Our target is chloramphenicol acetyltransferase, a bacterial enzyme that inactivates the antibiotic chloramphenicol. The site we are looking at brings together a loop, a strand and a helix.

Here is the target's sequence: MFRGAWTGRFPEETDFPNRGDTIIGHDVWLGYDCTILPGVTVGTGTVVAAKSVVTRDVPPYAIVAGNPATVVRMRVPPEVAERLLAVAWWDWTPERITRCLSAISGGDVEALEAEGARIQADR

And here is our starting binder, a nanobody: EVQLVESGGGLVQPGGSLRLSCAASGFTFILYEMSWVRQAPGKGLEWIGRIDVQGTEDYNPSLKSLVTISRDNSKNTLYLQMNSLRAEDTATYYCAKNRGAFSDSPDPFADIDYWGQGTTVTVSS

Numbering runs sequentially along each chain, without an antibody scheme. The target's loop spans Arg56 to Pro60, its strand offers Thr70, Val71 and Met74, and its helix presents Pro78, Ala81, Glu82 and Leu85. The binder's CDR1 lies against helix and loop, CDR2 against loop and strand, and CDR3 against the strand.

Nothing here is measured: every structure and outcome is a model's prediction. We compare each variant with the best design so far, which we call the parent, and all edits are to the binder.

## Phe27 to Lys

We begin in CDR1 with Phe27 to Lys, which is predicted to be deleterious. Phe27 only grazes the target's Glu82, and the variant cannot be placed reliably. The ring may support CDR1's shape, but the contacts do not tell us.

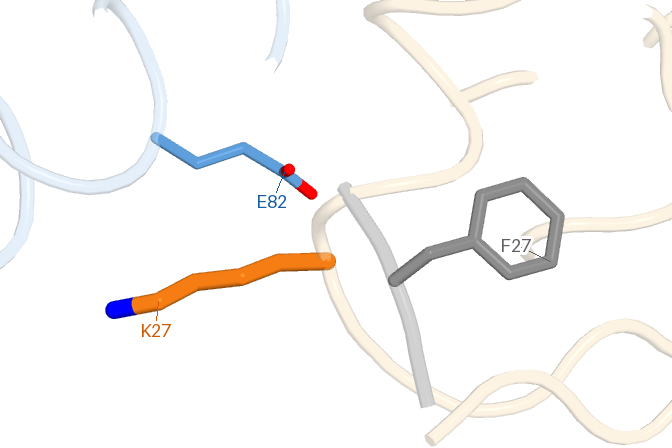
Phe27 to Lys is overlaid on the parent's pose near Glu82, with the old side chain gray, the new one orange and the target residue blue. Dashes in these pictures mark polar contacts in a single prediction; a bond that most other predictions lack is treated as absent in the text.

## Phe102 to Leu

In CDR3, Phe102 to Leu is predicted to be neutral, so the parent stays. The ring rests on the target's Val71 and Met74, whereas leucine just brushes Val71, Val72 and Arg73. A smaller hydrophobic group apparently suffices.

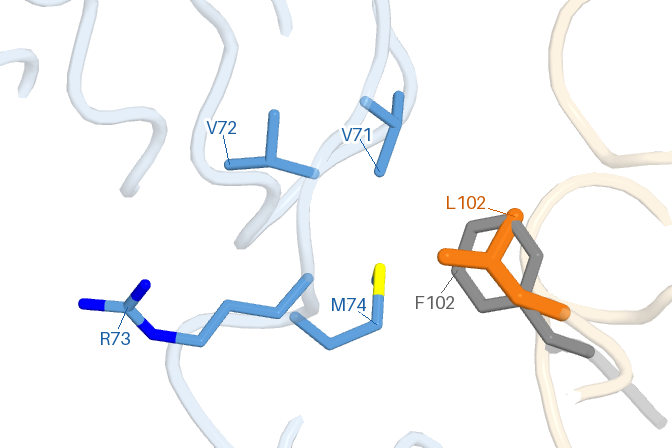
Phe102 to Leu is shown beside target residues Val71 through Met74.

## Gln54 to Asn

Moving to CDR2, Gln54 to Asn comes out ahead in the prediction, and we carry it forward. Both residues sit against the target's Thr70 and Val71, hydrogen-bond to Val71's backbone, and bond to Arg56 through their own backbone.

The differences lie elsewhere. The binder's Val53 gains contact with Val71, and its Ile30 shifts from Pro60 to Pro59, while some CDR1 packing on the helix is lost. Perhaps the shorter amide draws CDR2 closer to the strand.

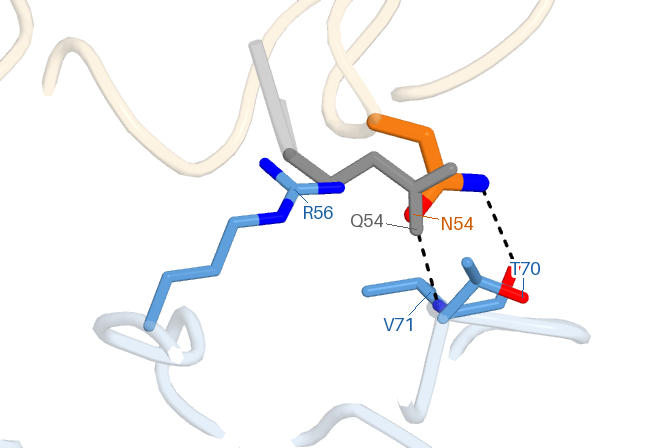
Gln54 to Asn appears with the target's Arg56, Thr70 and Val71.

## Thr28 to Lys

Thr28 to Lys, in CDR1, leaves the modelled interaction about the same and is not kept. Lysine retains the backbone hydrogen bond to the target's Glu82, but trades threonine's side-chain bond for packing against Pro60, Glu82 and Leu85. Despite the opposite charges, no salt bridge appears.

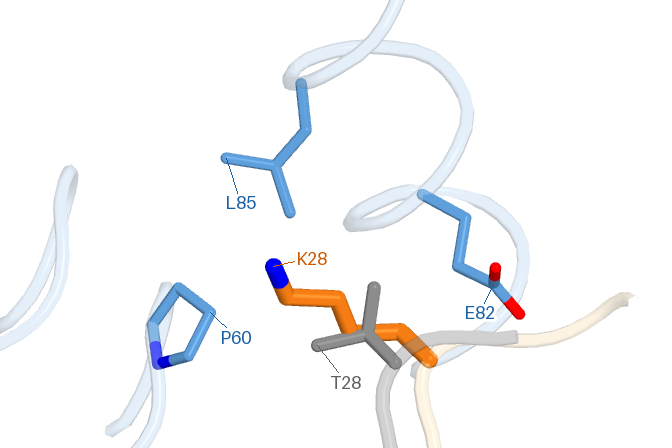
Thr28 to Lys is drawn with the target's Pro60, Glu82 and Leu85.

## Leu31 to Asn

Leu31 to Asn gives a far poorer predicted binder. This CDR1 leucine bridges the target's loop and helix, touching Pro60, Ala81 and Glu82. With asparagine, the model finds no convincing arrangement, plausibly because a polar amide is costly to bury there.

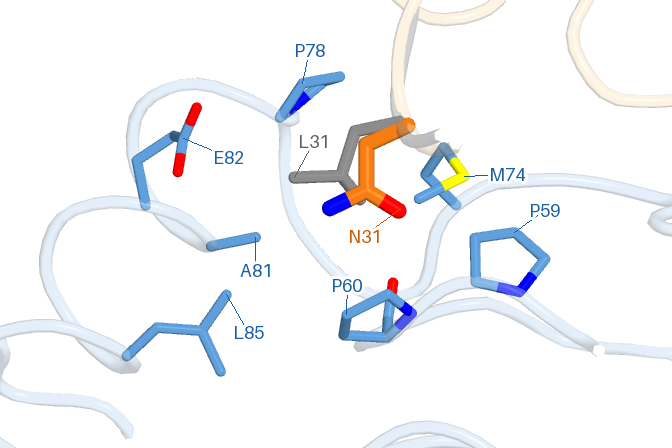
Leu31 to Asn is overlaid on the parent's pose near the target's Pro60, Ala81 and Glu82.

## Positions 28, 31 and 32

Now we combine Thr28 to Leu, Leu31 to Pro and Tyr32 to Trp, and the variant falls far behind in the prediction. Its placement is uncertain. It removes the hydroxyls that bond to the target's Glu82, and proline constrains the backbone, but we cannot single out a cause.

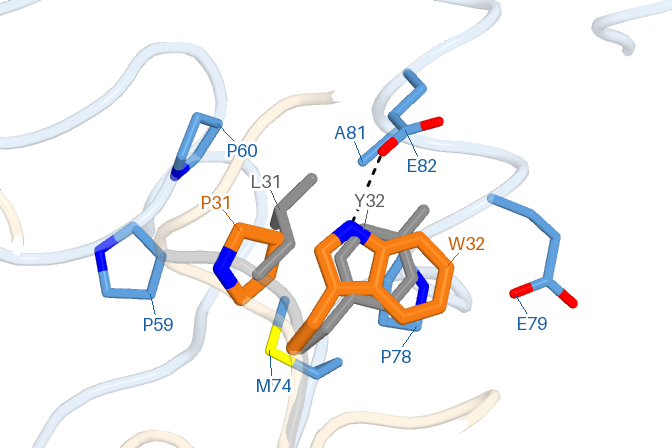
Leu31 to Pro and Tyr32 to Trp appear near the target's Pro60, Pro78 and Glu82.

## Val53 to Trp

With Val53 to Trp, the modelled interaction gets much weaker. This CDR2 valine fits against the target's Val71, and no dependable pose emerges with tryptophan. The likely reading is that an indole needs more room than this spot offers.

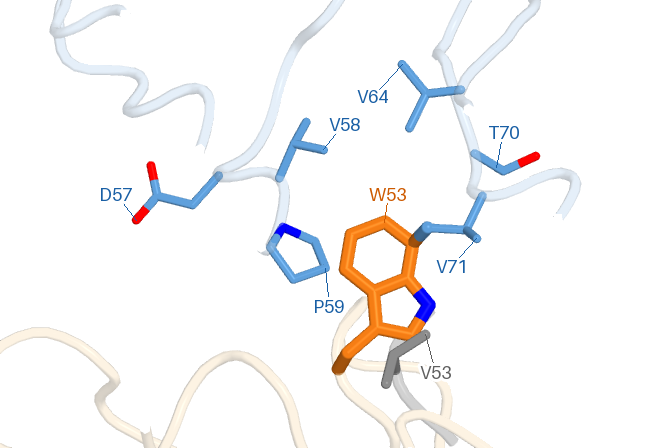
Val53 to Trp is shown among target residues including Pro59, Val64 and Val71.

## Positions 31, 32 and 53

Together, Leu31 to Val, Tyr32 to Asn and Val53 to Trp are predicted to be strongly deleterious. The parent's residues reach the target's loop, helix and strand, while the variant has no trustworthy placement. Since Trp53 alone already does badly, we learn little about the other two edits.

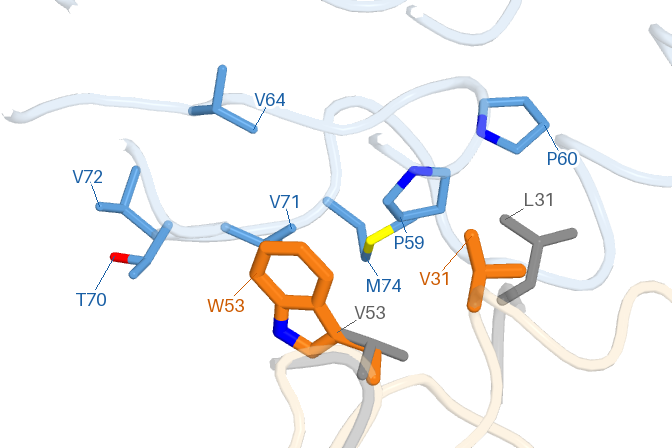
Leu31 to Val and Val53 to Trp are overlaid on the parent's pose near the target's Pro60, Val71 and Met74.

## Leu31 to Ile

Leu31 to Ile comes out level in the prediction, so we retain leucine. Isoleucine still meets the target's Pro60 and Glu82, exchanging Ala81 for Met74 and Pro78. Set beside the asparagine result, this suggests that hydrophobic character matters more than exact branching.

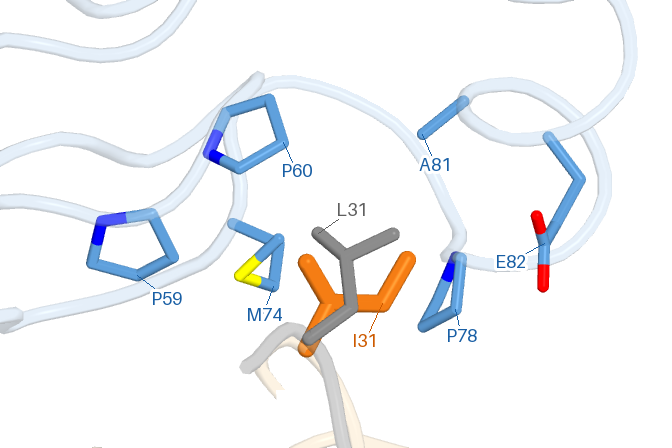
Leu31 to Ile is drawn with target residues including Pro60, Met74, Pro78 and Glu82.

## Positions 30, 54 and 99

The variant with Ile30 to Ser, Asn54 to Gln and Arg99 to Lys is far inferior by the score. In the parent, Ile30 leans on the target's Pro59, Asn54 holds the strand, and Arg99 skims Pro78. Losing a hydrophobic side chain and undoing an earlier gain could both contribute, though the new pose is too uncertain to say.

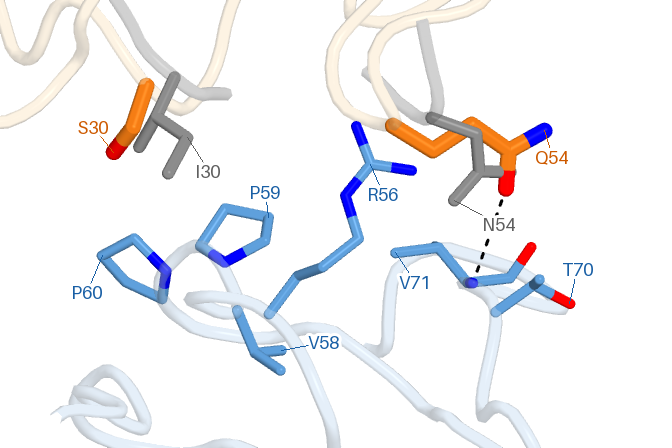
Asn54 to Gln and Ile30 to Ser appear near the target's Arg56, Pro59 and Val71.

## Phe102 to Ser

Back in CDR3, Phe102 to Ser makes a poorer predicted binder. Phenylalanine covers the target's Val71, while serine makes no lasting contact. Given that leucine is tolerated in an earlier parent, this position seems to want nonpolar bulk.

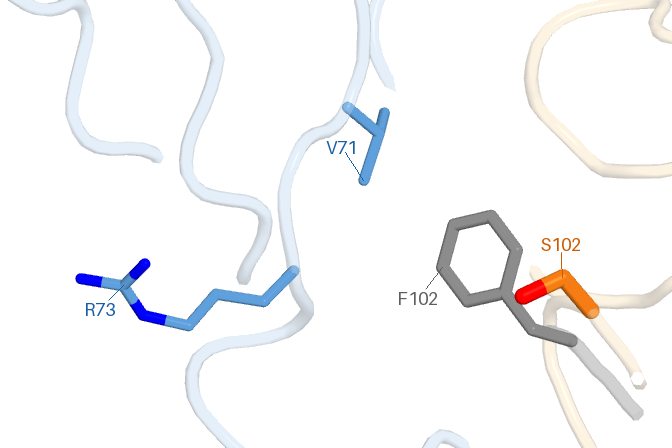
Phe102 to Ser is shown with the target's Val71 and Arg73.

## Positions 27, 30 and 32

When we make Phe27 to Leu, Ile30 to Leu and Tyr32 to Val, the modelled interaction weakens sharply. The binder no longer settles convincingly on the site. Valine cannot reproduce tyrosine's hydrogen bond to the target's Glu82, although the other edits may matter too.

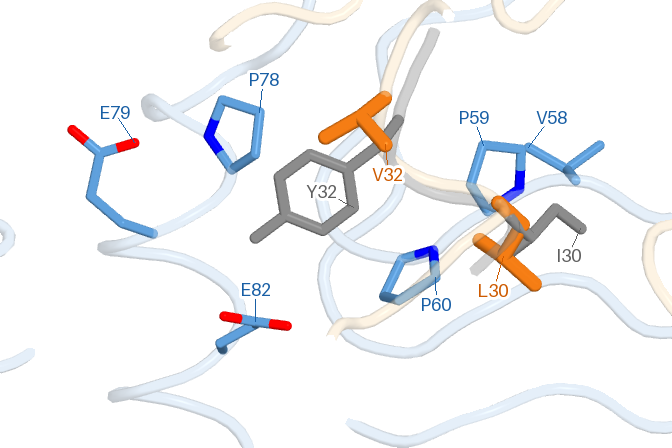
Ile30 to Leu and Tyr32 to Val are drawn near the target's Pro59, Pro78 and Glu82.

## Tyr32 to His

Tyr32 to His, on its own, comes out behind in the prediction. Histidine still touches the target's Pro78 and hydrogen-bonds to Glu82, but it no longer packs against that glutamate. The binder's Leu31 also loses contact with Ala81. Tyrosine's larger ring therefore seems to contribute alongside its hydroxyl.

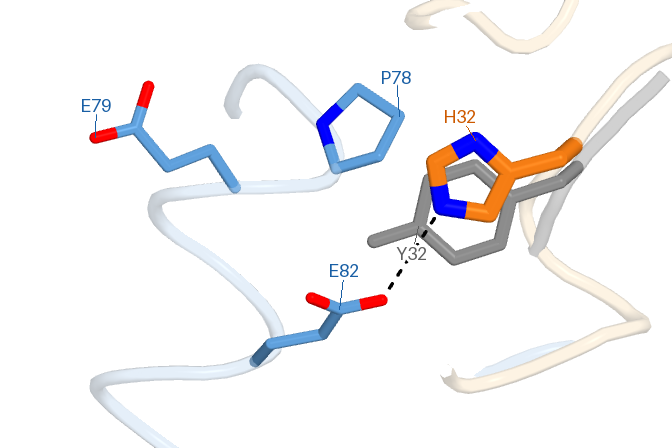
Tyr32 to His appears with the target's Pro78, Glu79 and Glu82.

## Thr28 to Ile

Thr28 to Ile is predicted to be beneficial, and it joins Asn54 in the parent. The backbone hydrogen bond to the target's Glu82 survives, while packing replaces the side-chain bond. Nearby, the binder's Ile30 regains Pro60, though its Leu31 loses Ala81 and Glu82.

Why might this help? An exposed hydrogen bond competes with water, so covering glutamate's carbon stem may be worth more.

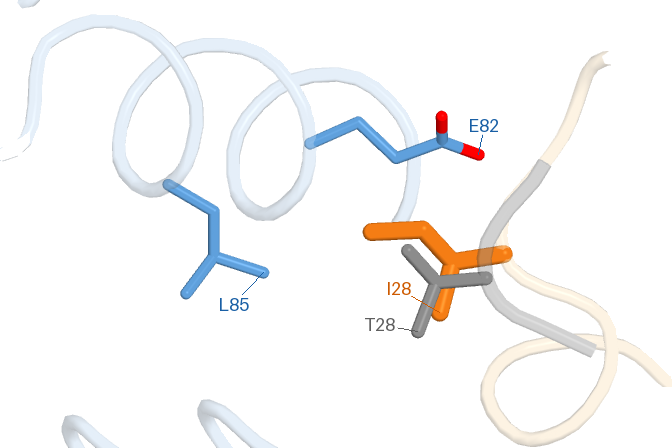
Thr28 to Ile is shown beside the target's Glu82 and Leu85.

## Positions 30, 33 and 100

Combining Ile30 to Phe, Glu33 to Leu and Gly100 to Tyr gives a better predicted binder, and all three edits carry forward. Where isoleucine touches the target's Pro59 and Pro60, phenylalanine lies along Asp57, Val58 and Pro59. The binder's Leu31 also recovers Ala81 and Glu82.

Position 33 has no persistent target contact before or after, and position 100 only grazes Pro78 either way. The broad ring at 30 is thus a tempting explanation, but no variant isolates it.

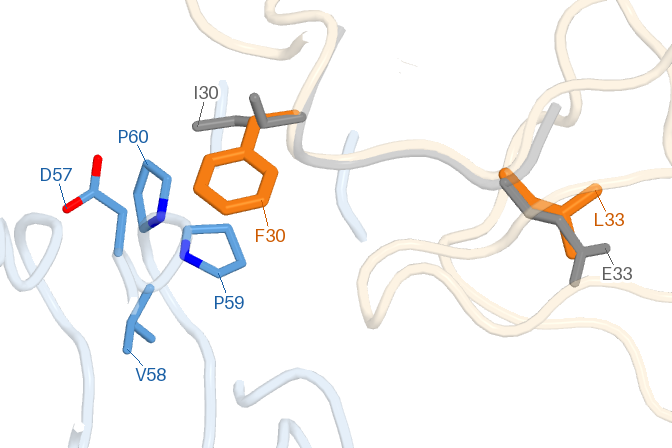
Ile30 to Phe and Glu33 to Leu are drawn with target residues Asp57 through Pro60.

## Ile28 to Lys

Ile28 to Lys is inferior by the score, so isoleucine stays. Both residues pack against the target's Glu82 and bond to it through their backbone. However, the binder's Phe30 slips from Asp57 and Val58 toward Pro60, and its Leu31 loses Ala81, so the cost may be indirect. This fits the earlier comparisons, where lysine matches threonine and isoleucine surpasses it.

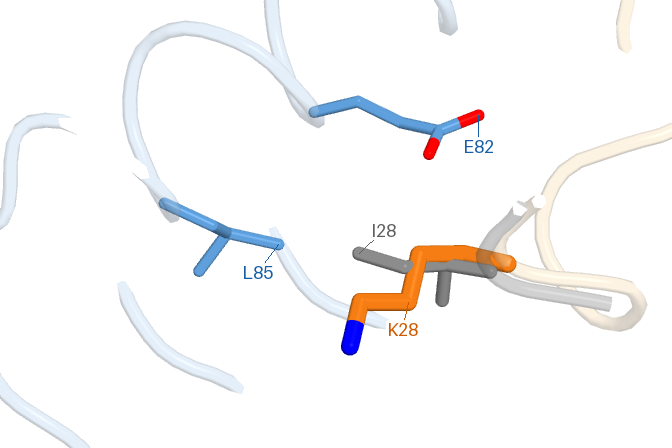
Ile28 to Lys appears beside the target's Glu82 and Leu85.

## What this target wants

Our best design carries Thr28 to Ile, Ile30 to Phe, Glu33 to Leu, Gln54 to Asn and Gly100 to Tyr. It is a far better predicted binder than the start, with a confidently modelled interface.

Here is its sequence: EVQLVESGGGLVQPGGSLRLSCAASGFIFFLYLMSWVRQAPGKGLEWIGRIDVNGTEDYNPSLKSLVTISRDNSKNTLYLQMNSLRAEDTATYYCAKNRYAFSDSPDPFADIDYWGQGTTVTVSS

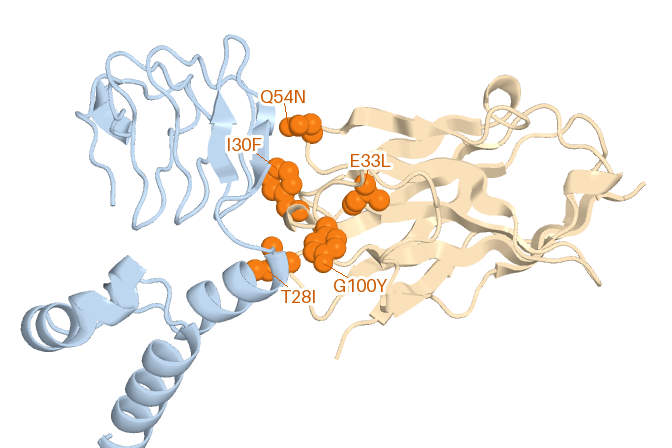
The final complex shows the target in pale blue and the binder in pale orange, with side chains that differ from the start as orange spheres.

So what do the predictions favor? Against the target's helix, they favor isoleucine at binder position 28, with its backbone bonded to Glu82, and tyrosine at 32, resting on Pro78 while both packing against and bonding to Glu82. Position 31 wants leucine or isoleucine to bridge helix and loop. Phenylalanine at 30 extends along that loop, though its support comes only in company with Leu33 and Tyr100.

Around the target's Val71, the predictions favor a compact valine at binder position 53, asparagine's short amide at 54, and phenylalanine or leucine at 102, while the binder's Ala101 meets Met74. They disfavor small polar residues at 31 and 102, histidine at 32, tryptophan at 53, and lysine in place of either Ile28 or Phe27, even though that ring hardly meets the target.